The antibody covers a surface built from two helical stretches, with neighbouring strands and loops, on the YcgL domain-containing protein BOV88_04830 from Gammaproteobacteria. One stretch offers a nonpolar patch of prolines and leucine, while the other presents charged side chains and accessible backbone.

The target sequence is: MHCWIYKSSRKQEMYLYLADQDGYDDLPEPLRQGFGKPSLVMNLELGSDRKLARVDAGQVLEALRVQGYFLQMPPDLEPDMDYGDRP

The starting antibody Fv is: VH: QVQLVQSGAEVKKPGASVKVSCKASGYTSTFYAIHWVRQAPGQGLEWMGRIYLAEGVTKYAPRLQDRVTMTRDTSTSTVYMELSSLRSEDTAVYYCARWRPNLQDYWGQGTTVTVSS VL: DVVMTQSPLSLPVTLGQPASISCKSSQSVLSPDGFTDLNWFQQRPGQSPRRLIYWISYRDSGVPDRFSGSGSGTDFTLKISRVEAEDVGVYYCMQTVLTPPTFGQGTRLEIK

The predicted pose of the binder on its target:
């Protein structure tokens, strides 16, 4: 699967994988507000055996197929991101 | 207008197979995955699997994986669900659907499959 | 598989009164991306299902604001602030965080 990888303007080490290069505006508003302006880092052909730095390629592929994106969270010493508590 | 249109009702005997089609029309390039969900009479919803139309990559519910096959034809924007070795408990309405966060969900009209001896 | 348990299974409601439906998961359904893909579907008599809510609390376009979702961890709730005649049907919660996606057994809402 071909995908596009963006970095966040708001949070260091937060990355967004998109299945569609033009798909950012289709994402939910809370995600877009938290991510900020996307800056393209690279594009690549992603397979299940691909070694990624901090994420499983199979997990990324499934998210891209089902929902069109995968949000890679920063290395988090405090797991207090908005798990289901959002308004 | 996006639509998912399914093939017509089927009556099958135990041990047979059934193949249900789901044609996507309208903005088909916006689909990421097509899911199959069934509903036995008077019962709830059961997820059967999904297929990614662009690549044909599938994932099946573990309970059904030995009997279900999903395929696609990109030239007609159609997906197929085939269920083999039919049993009476496979009598259900079979739906195809697309859902993802924020974007409108779409469901086929449902296909009734009756398995009777 | 993650078991989604709804209560009540049958919910007779007086027209104009509130309704509340519980959904409990057998394990945490938190996504690695920090969102919980917990959905609520409505199935009116004789119709295909329709999603009302995604990510616990976000209403889909065209869903009346009398529908609201809440919850965290393993406990989730759908509320209807004022039940209308058109709300008759079966309501399902569904998680898509863990494979396979699983539905609750459904709650049948009826006007008494």
């Amino acid at each position: 699967m071909h995908c596009w990888i963006y970095k966040s303007s708001r949070k260091q080490e937060m990355y967004l994988y998109l299945a569609d290069q033009d798909g950012y505006d289709d994402l939910p508003e809370p995600l877009r507000q938290g991510f900020g302006k996307p800056s393209l880092v690279m594009n690549l052909e992603l397979g299940s055996d691909r070694k990624l730095a901090r994420v499983d390629a199979g997990q990324v592929l499934e998210a891209l197929r089902v929902q069109g994106y995968f949000l890679q969270m920063p290395p988090d010493l405090e797991p207090d991101m908005d798990y289901g508590d959002r308004p | 207008q996006v639509q998912l249109v399914q093939s017509g009702a089927e009556v099958k005997k135990p041990g047979a197979s059934v193949k249900v089609s789901c044609k996507a029309s309208g903005y088909t390039s916006t689909f990421y995955a097509i899911h199959w969900v069934r509903q036995a009479p008077g019962q709830g919803l059961e997820w059967m699997g999904r297929i990614y139309l662009a690549e044909g990559v599938t994932k099946y519910a573990p309970r059904l994986q030995d009997r279900v096959t999903m395929t696609r034809d990109t030239s007609t924007s159609t997906v197929y669900m085939e269920l083999s070795s039919l049993r009476s408990e496979d009598t259900a309405v079979y739906y195809c659907a697309r859902w993802r966060p924020n974007l409108q969900d779409y469901w086929g009209q449902g296909t009734t499959v009756t398995v009777s001896s | 598989d993650v078991v989604m348990t709804q209560s009540p299974l049958s919910l007779p409601v007086t027209l104009g009164q509130p309704a509340s439906i519980s959904c409990k998961s057998s394990q945490s359904v938190l996504s690695p991306d920090g969102f919980t893909d917990l959905n609520w579907f409505q199935q009116r008599p004789g119709q295909s299902p329709r999603r009302l809510i995604y990510w616990i609390s976000y209403r889909d376009s065209g869903v009346p604001d009398r529908f609201s979702g809440s919850g965290s961890g393993t406990d989730f709730t759908l509320k209807i602030s004022r039940v209308e005649a058109e709300d008759v049907g079966v309501y399902y919660c569904m998680q898509t965080v863990l494979t396979p996606p699983t539905f609750g057994q459904g709650t049948r809402l009826e006007i008494k």

Every structure and binding outcome here comes from a computer model's assessment of the interface, and none is measured. Residues are numbered sequentially along each chain, without an antibody numbering scheme.

At the start, the heavy chain takes the charged side, with heavy Arg50 and Glu55 forming salt bridges to target Glu62 and Arg65, respectively. In CDR-H3, heavy Arg100 and Asn102 hydrogen-bond to the backbone of target Gln67 and Asp26. Light Phe35, Tyr54, Trp55 and Tyr58 lie over target Pro28, Pro30 and Leu31. This design is the first reference, meaning the best so far, from which each mutant is made and against which it is judged.

The first mutant has glutamine in place of heavy Tyr52 and glycine in place of heavy Asn102. It scores above the start and becomes the reference. Gln52, in CDR-H2, keeps the tyrosine's contact with target Arg65 but lets go of Met1. Gly102 gives up the asparagine's hydrogen bond and only grazes target Pro28. The antibody shifts, however, so that heavy Arg100 bonds to the target Asp26 backbone, and heavy Tyr32 and Arg50 reach target Gln67 and Val66. Since both mutated sites lose contacts, the gain probably comes from this reseating.

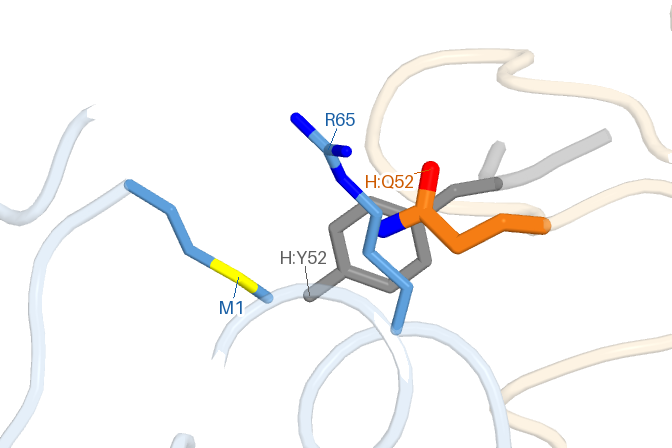
Glutamine in place of heavy Tyr52 near target Met1 and Arg65, with the old side chain gray, the new one orange and target residues blue. Here and below, any dashes link polar atoms that lie close in one sampled model; some don't hold up in repeat predictions, and the text doesn't count them.

Methionine in place of heavy His35, with glutamate in place of heavy Gln52, is predicted to be neutral, and the reference stands. His35 only brushes target Val66, and methionine finds no lasting partner. Glu52 rests against target Arg65 as glutamine does, without the salt bridge its charge might suggest. A shift in pose trades several heavy-chain contacts for others, apparently evenly.

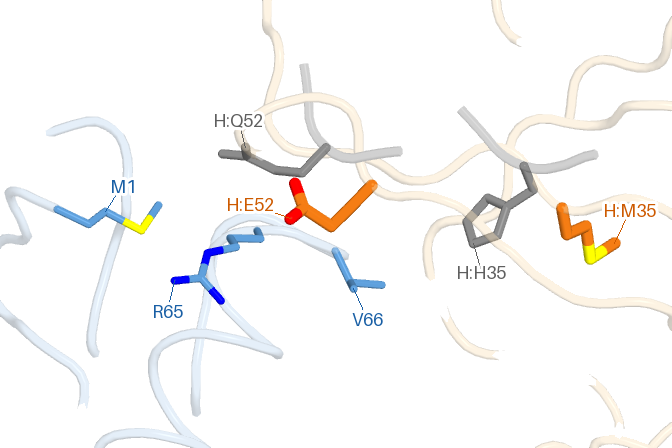
Glutamate in place of heavy Gln52 and methionine in place of heavy His35, with target Met1, Arg65 and Val66.

With lysine in place of heavy Phe31 and tyrosine in place of heavy Gln52, predicted affinity rises, and both mutations are carried forward. In CDR-H1, Phe31 has no consistent contact, whereas lysine hydrogen-bonds to the backbone of target Ala19 and lies against Asp20, a suitable neighbour for a positive charge. Tyr52 again spans target Met1 and Arg65. The pose adjusts, costing heavy Tyr32 some packing and heavy Arg100 its bond to target Asp26. Either mutation, or both, could supply the gain.

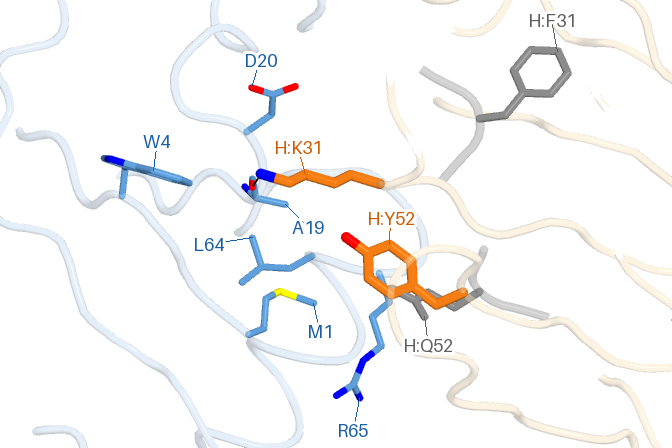
Tyrosine in place of heavy Gln52 and lysine in place of heavy Phe31, with target Met1, Ala19, Asp20 and Arg65.

Glutamine in place of light Gly34 and leucine in place of light Tyr58 give a mutant that scores far below the reference. Beforehand, the Gly34 backbone in CDR-L1 hydrogen-bonds to target Arg86, and Tyr58 in CDR-L2 lies on target Pro30. The mutant cannot be placed reliably, so its contacts are unknown. Aromatic rings sit well against proline, and leucine may be a poor substitute.

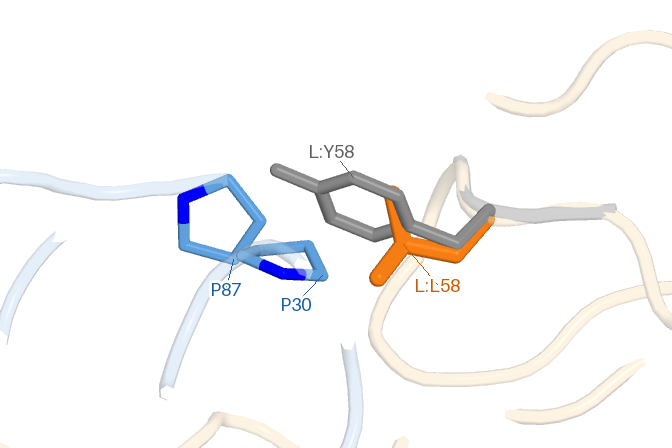
Leucine in place of light Tyr58, laid onto the earlier pose beside target Pro30 and Pro87.

Next come histidine in place of heavy Arg100 and valine in place of light Trp55, and predicted binding is much weaker. No dependable pose emerges. In the reference, Arg100 both touches target Gln67 and bonds to its backbone, while Trp55 covers target Pro28 and Leu31. Histidine probably lacks the reach for the first job, and valine the area for the second.

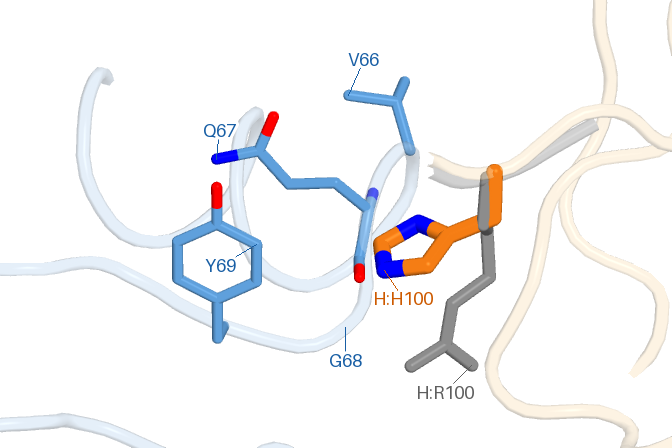
Histidine in place of heavy Arg100, overlaid on the earlier pose with target Val66 through Tyr69.

Putting isoleucine in place of heavy Pro101 and tyrosine in place of light Gly34 is predicted to be deleterious. Isoleucine turns a glancing contact with target Pro28 into proper packing, and tyrosine exchanges the glycine's bond to target Arg86 for contacts with Pro79 and Tyr83. The added packing does not account for a loss. Proline and glycine both have unusual backbone preferences, so the cost may lie in loop shape, or in the missing hydrogen bond.

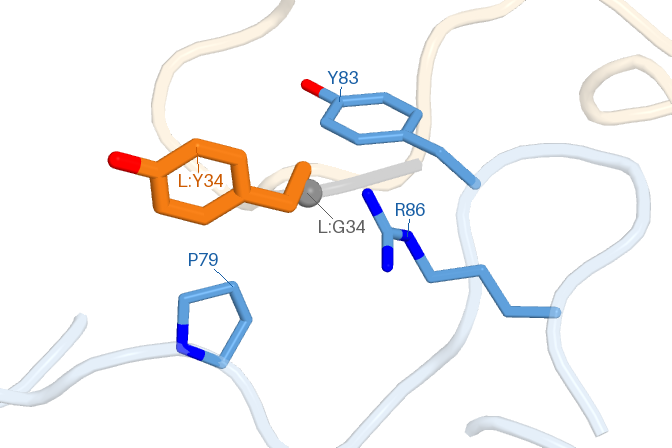
Tyrosine in place of light Gly34, with target Pro79, Tyr83 and Arg86.

With tryptophan in place of heavy Val57 and glutamate in place of light Leu30, predicted affinity falls. Tryptophan keeps the valine's contact with target Arg65 and adds Met1, while light position 30 has no regular partner in either form. Light Phe35 and Trp55 even gain packing, so the contacts leave this result unexplained.

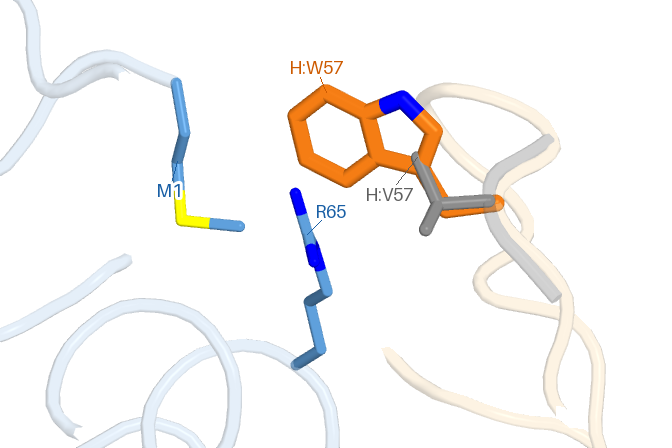
Tryptophan in place of heavy Val57, beside target Met1 and Arg65.

Threonine in place of both heavy Tyr32 and light Tyr58 is predicted to destabilize the complex severely, leaving no trustworthy pose. Heavy Tyr32 only skims target Arg65 in the reference, although it could be supporting its own loop. The more visible loss is the light Tyr58 ring on target Pro30, which a small polar side chain is unlikely to replace.

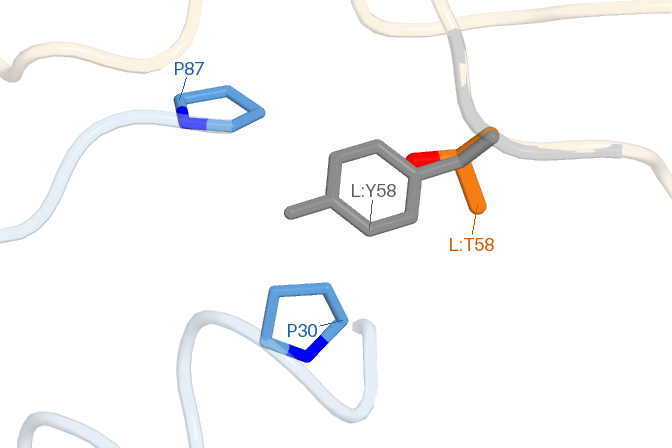
Threonine in place of light Tyr58, set on the earlier pose with target Pro30 and Pro87.

A mutant with phenylalanine in place of heavy Ala33 and asparagine in place of heavy Gly102 scores far below the reference, and its placement is uncertain. Both original residues are small and just within reach of the target, Ala33 at target Arg65 and Val66, and Gly102 at target Pro28. Crowding is a reasonable guess, particularly from phenylalanine, since the starting design accommodates the asparagine.

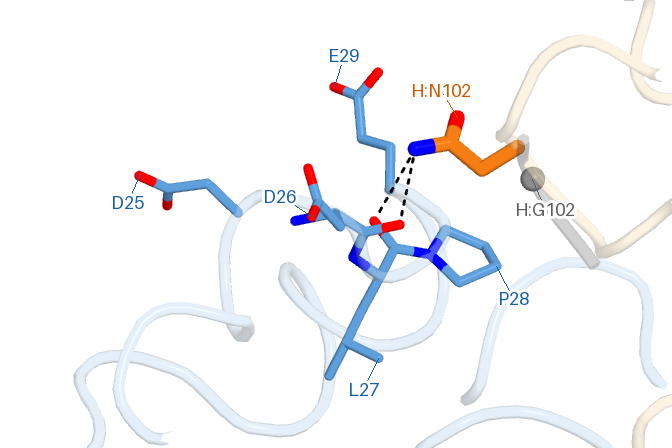
Asparagine in place of heavy Gly102, with target Asp25 through Glu29.

Lysine in place of heavy Arg100, paired with phenylalanine in place of heavy Gly102, makes predicted affinity fall sharply. There is no reliable structure to inspect. Lysine preserves the charge but may not reproduce arginine's hydrogen bond to the target Gln67 backbone, and a phenyl ring may not fit where glycine approaches target Pro28.

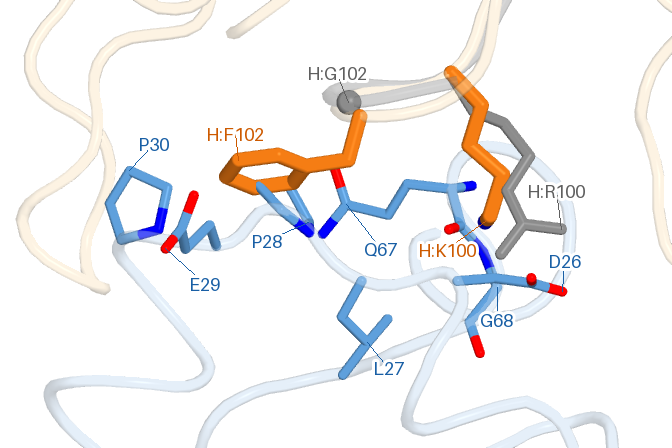
Phenylalanine in place of heavy Gly102 and lysine in place of heavy Arg100, laid onto the earlier pose near target Asp26, Pro28 and Gln67.

With valine in place of heavy Leu103 and leucine in place of light Phe35, predicted binding is weaker. Leu103 rests on target Asp26, which the shorter valine hardly reaches. Phe35 covers target Pro30 and Leu31, whereas leucine only brushes Leu31 and Tyr69. Light Trp55 picks up target Tyr69, but this apparently cannot make up for looser packing at the two trimmed sites.

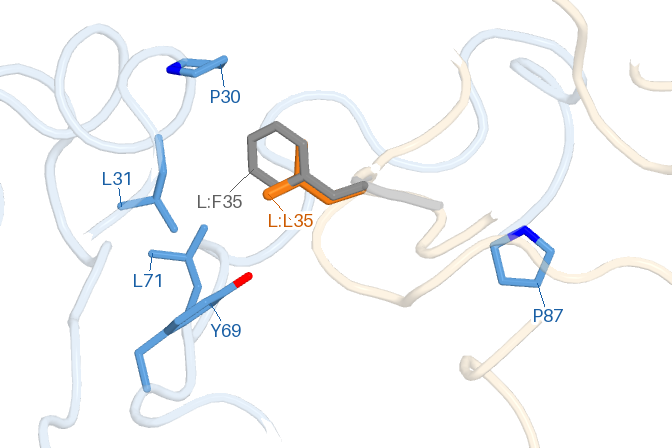
Leucine in place of light Phe35, among target Pro30, Leu31, Tyr69 and Leu71.

Asparagine in place of both heavy Gly102 and light Asp33 is predicted to be strongly deleterious, and the model finds no convincing arrangement. In the reference, Asp33 lies against target Leu71 and Met73. Asparagine is nearly the same size, so any harm there would presumably come from charge or hydrogen bonding. The side chain restored at heavy 102, near target Pro28, may also contribute.

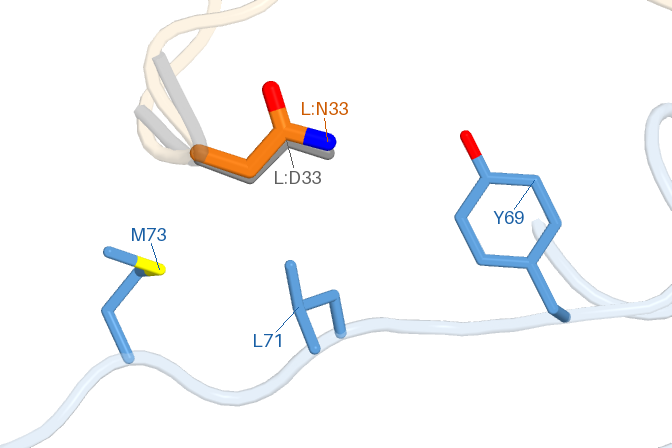
Asparagine in place of light Asp33, overlaid on the earlier pose with target Tyr69, Leu71 and Met73.

Tyrosine in place of both heavy Arg100 and light Phe35 scores far below the reference, again without a credible pose. At heavy 100, a rigid ring may be unable to follow arginine's path to target Gln67. At light 35, the added hydroxyl could be awkward to bury against nonpolar target Pro30 and Leu31.

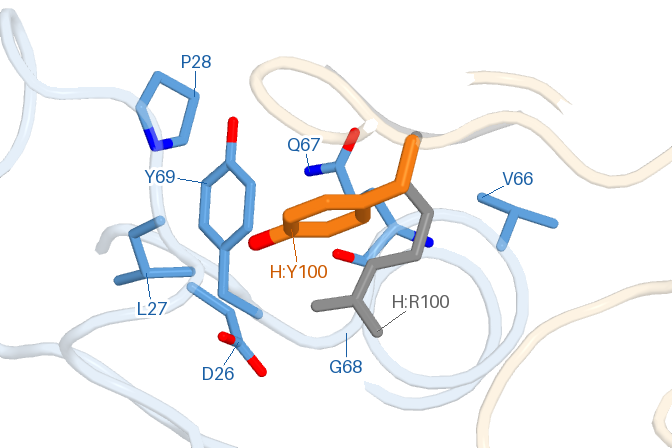
Tyrosine in place of heavy Arg100, set on the earlier pose near target Asp26, Pro28, Gln67 and Tyr69.

Glycine in place of heavy Ser29, with lysine in place of light Asp37, is predicted to stabilize the complex, and this mutant becomes the reference. The glycine gives up only a faint contact with target Asp20. In CDR-L1, Asp37 has no stable partner on the target, but the longer lysine hydrogen-bonds to target Gln67 and Tyr69. The pose shifts, seating heavy Pro101 on target Pro28 and Gln67, although light Asp33 leaves target Met73 and heavy Arg50 nears the like-charged target Arg65. The lysine's bonds are a plausible source of the gain, but neither mutation is tested alone.

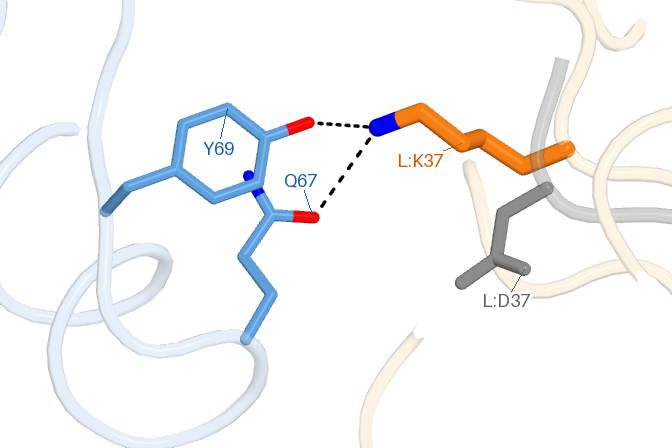
Lysine in place of light Asp37, with target Gln67 and Tyr69.

With isoleucine in place of light Gly34 and valine in place of light Tyr58, predicted affinity falls steeply. The antibody adopts a different pose. Light Gly34 has no persistent contact in the current reference, whereas isoleucine meets Lys11, Met14 and Gly34 of the target. Valine touches target Pro28 as well as Pro30. These contacts belong to another binding arrangement, so they cannot be read as additions to the old interface.

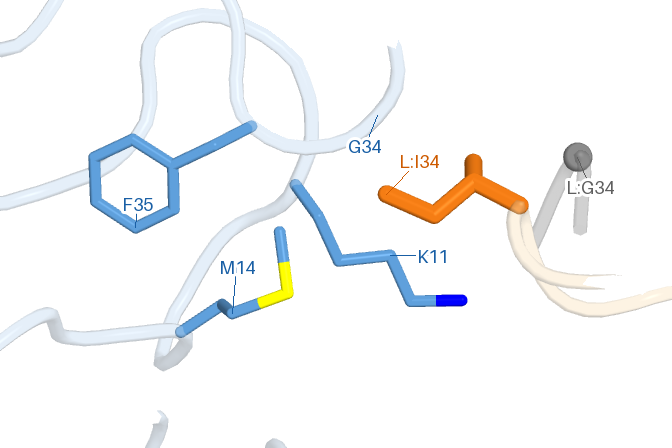
Isoleucine in place of light Gly34, with the old binder laid onto the new pose near target Lys11, Met14, Gly34 and Phe35.

Leucine in place of heavy Tyr32 and serine in place of heavy Arg100 make predicted binding far weaker, with the pose unresolved. In the reference, Tyr32 is still marginal at target Arg65, and Arg100 lies against target Gln67, now without the hydrogen bond. Serine is probably too short to keep that contact, suggesting that arginine's shape matters as well as its bonding.

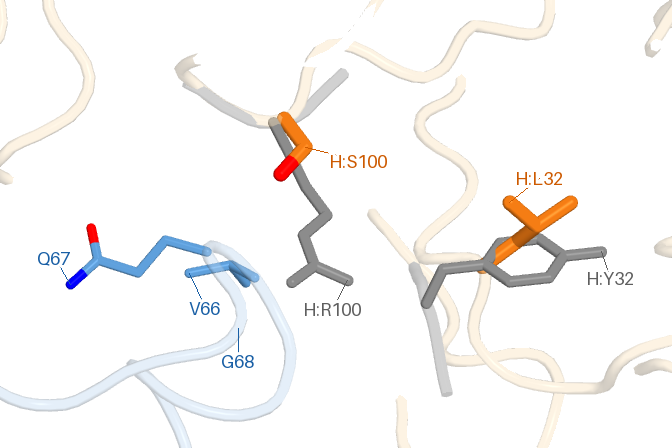
Serine in place of heavy Arg100 and leucine in place of heavy Tyr32, overlaid on the earlier pose with target Val66, Gln67 and Gly68.

Isoleucine in place of heavy Lys31, together with arginine in place of light Asp33, is predicted to destabilize the complex greatly. With no secure pose, the explanation rests on the reference. Isoleucine's side chain cannot hydrogen-bond to the target Ala19 backbone as lysine's does. Asp33 now bonds to target Tyr69 and touches Leu71, and a long, oppositely charged arginine would likely disturb that fit.

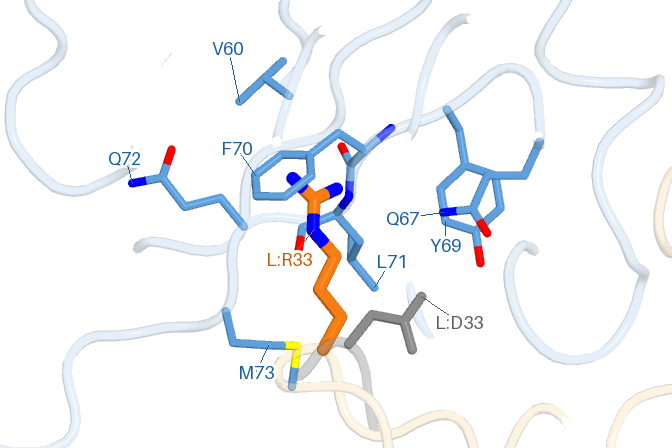
Arginine in place of light Asp33, laid onto the earlier pose near target Gln67, Tyr69, Leu71 and Met73.

The best design is therefore the reference carrying glycine in place of heavy Ser29, lysine in place of heavy Phe31, glycine in place of heavy Asn102 and lysine in place of light Asp37, with heavy Tyr52 restored. It scores far above the start, and its interface is modelled with confidence.

Its sequence is: VH: QVQLVQSGAEVKKPGASVKVSCKASGYTGTKYAIHWVRQAPGQGLEWMGRIYLAEGVTKYAPRLQDRVTMTRDTSTSTVYMELSSLRSEDTAVYYCARWRPGLQDYWGQGTTVTVSS VL: DVVMTQSPLSLPVTLGQPASISCKSSQSVLSPDGFTKLNWFQQRPGQSPRRLIYWISYRDSGVPDRFSGSGSGTDFTLKISRVEAEDVGVYYCMQTVLTPPTFGQGTRLEIK

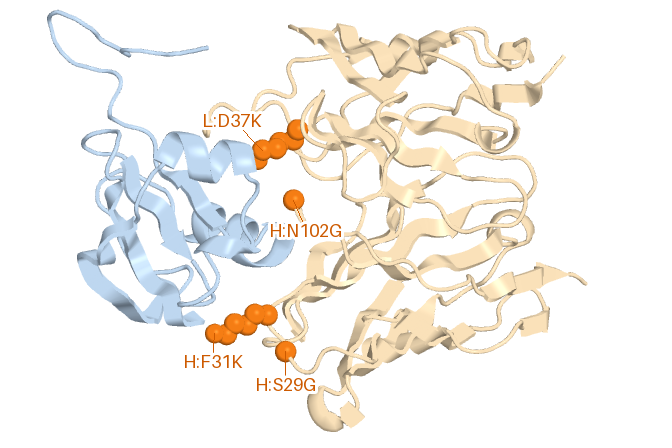
The whole final complex, with the target pale blue, the binder pale orange and side chains that differ from the start as orange spheres.

For this target, the predictions favor an aromatic cover over target Pro28, Pro30 and Leu31, supplied by light Phe35, Tyr54, Trp55 and Tyr58. On the charged helix, they favor heavy Arg50 opposite target Glu62 and heavy Glu55 opposite target Arg65, with heavy Tyr52 and Val57 packed alongside. Between the patches, they favor arginine at heavy 100 against target Gln67, followed by proline, glycine and a leucine long enough to reach target Asp26. Long hydrogen-bond donors appear to suit heavy 31, facing the target Ala19 backbone, and light 37, facing target Gln67 and Tyr69, with light Asp33 also engaging that tyrosine.

The predictions argue against shrinking the light-chain aromatics, replacing heavy Arg100, light Asp33 or light Gly34, and adding bulk at heavy 33 or 102. Because the mutations come in pairs, these warnings are inferences, firmest where different substitutions agree, as at heavy 100 and light 58. Extra hydrophobic contact does not reliably raise predicted affinity here. The favored design keeps its aromatic packing, stays compact at heavy 102 and makes hydrogen bonds from positions that begin with no partner on the target.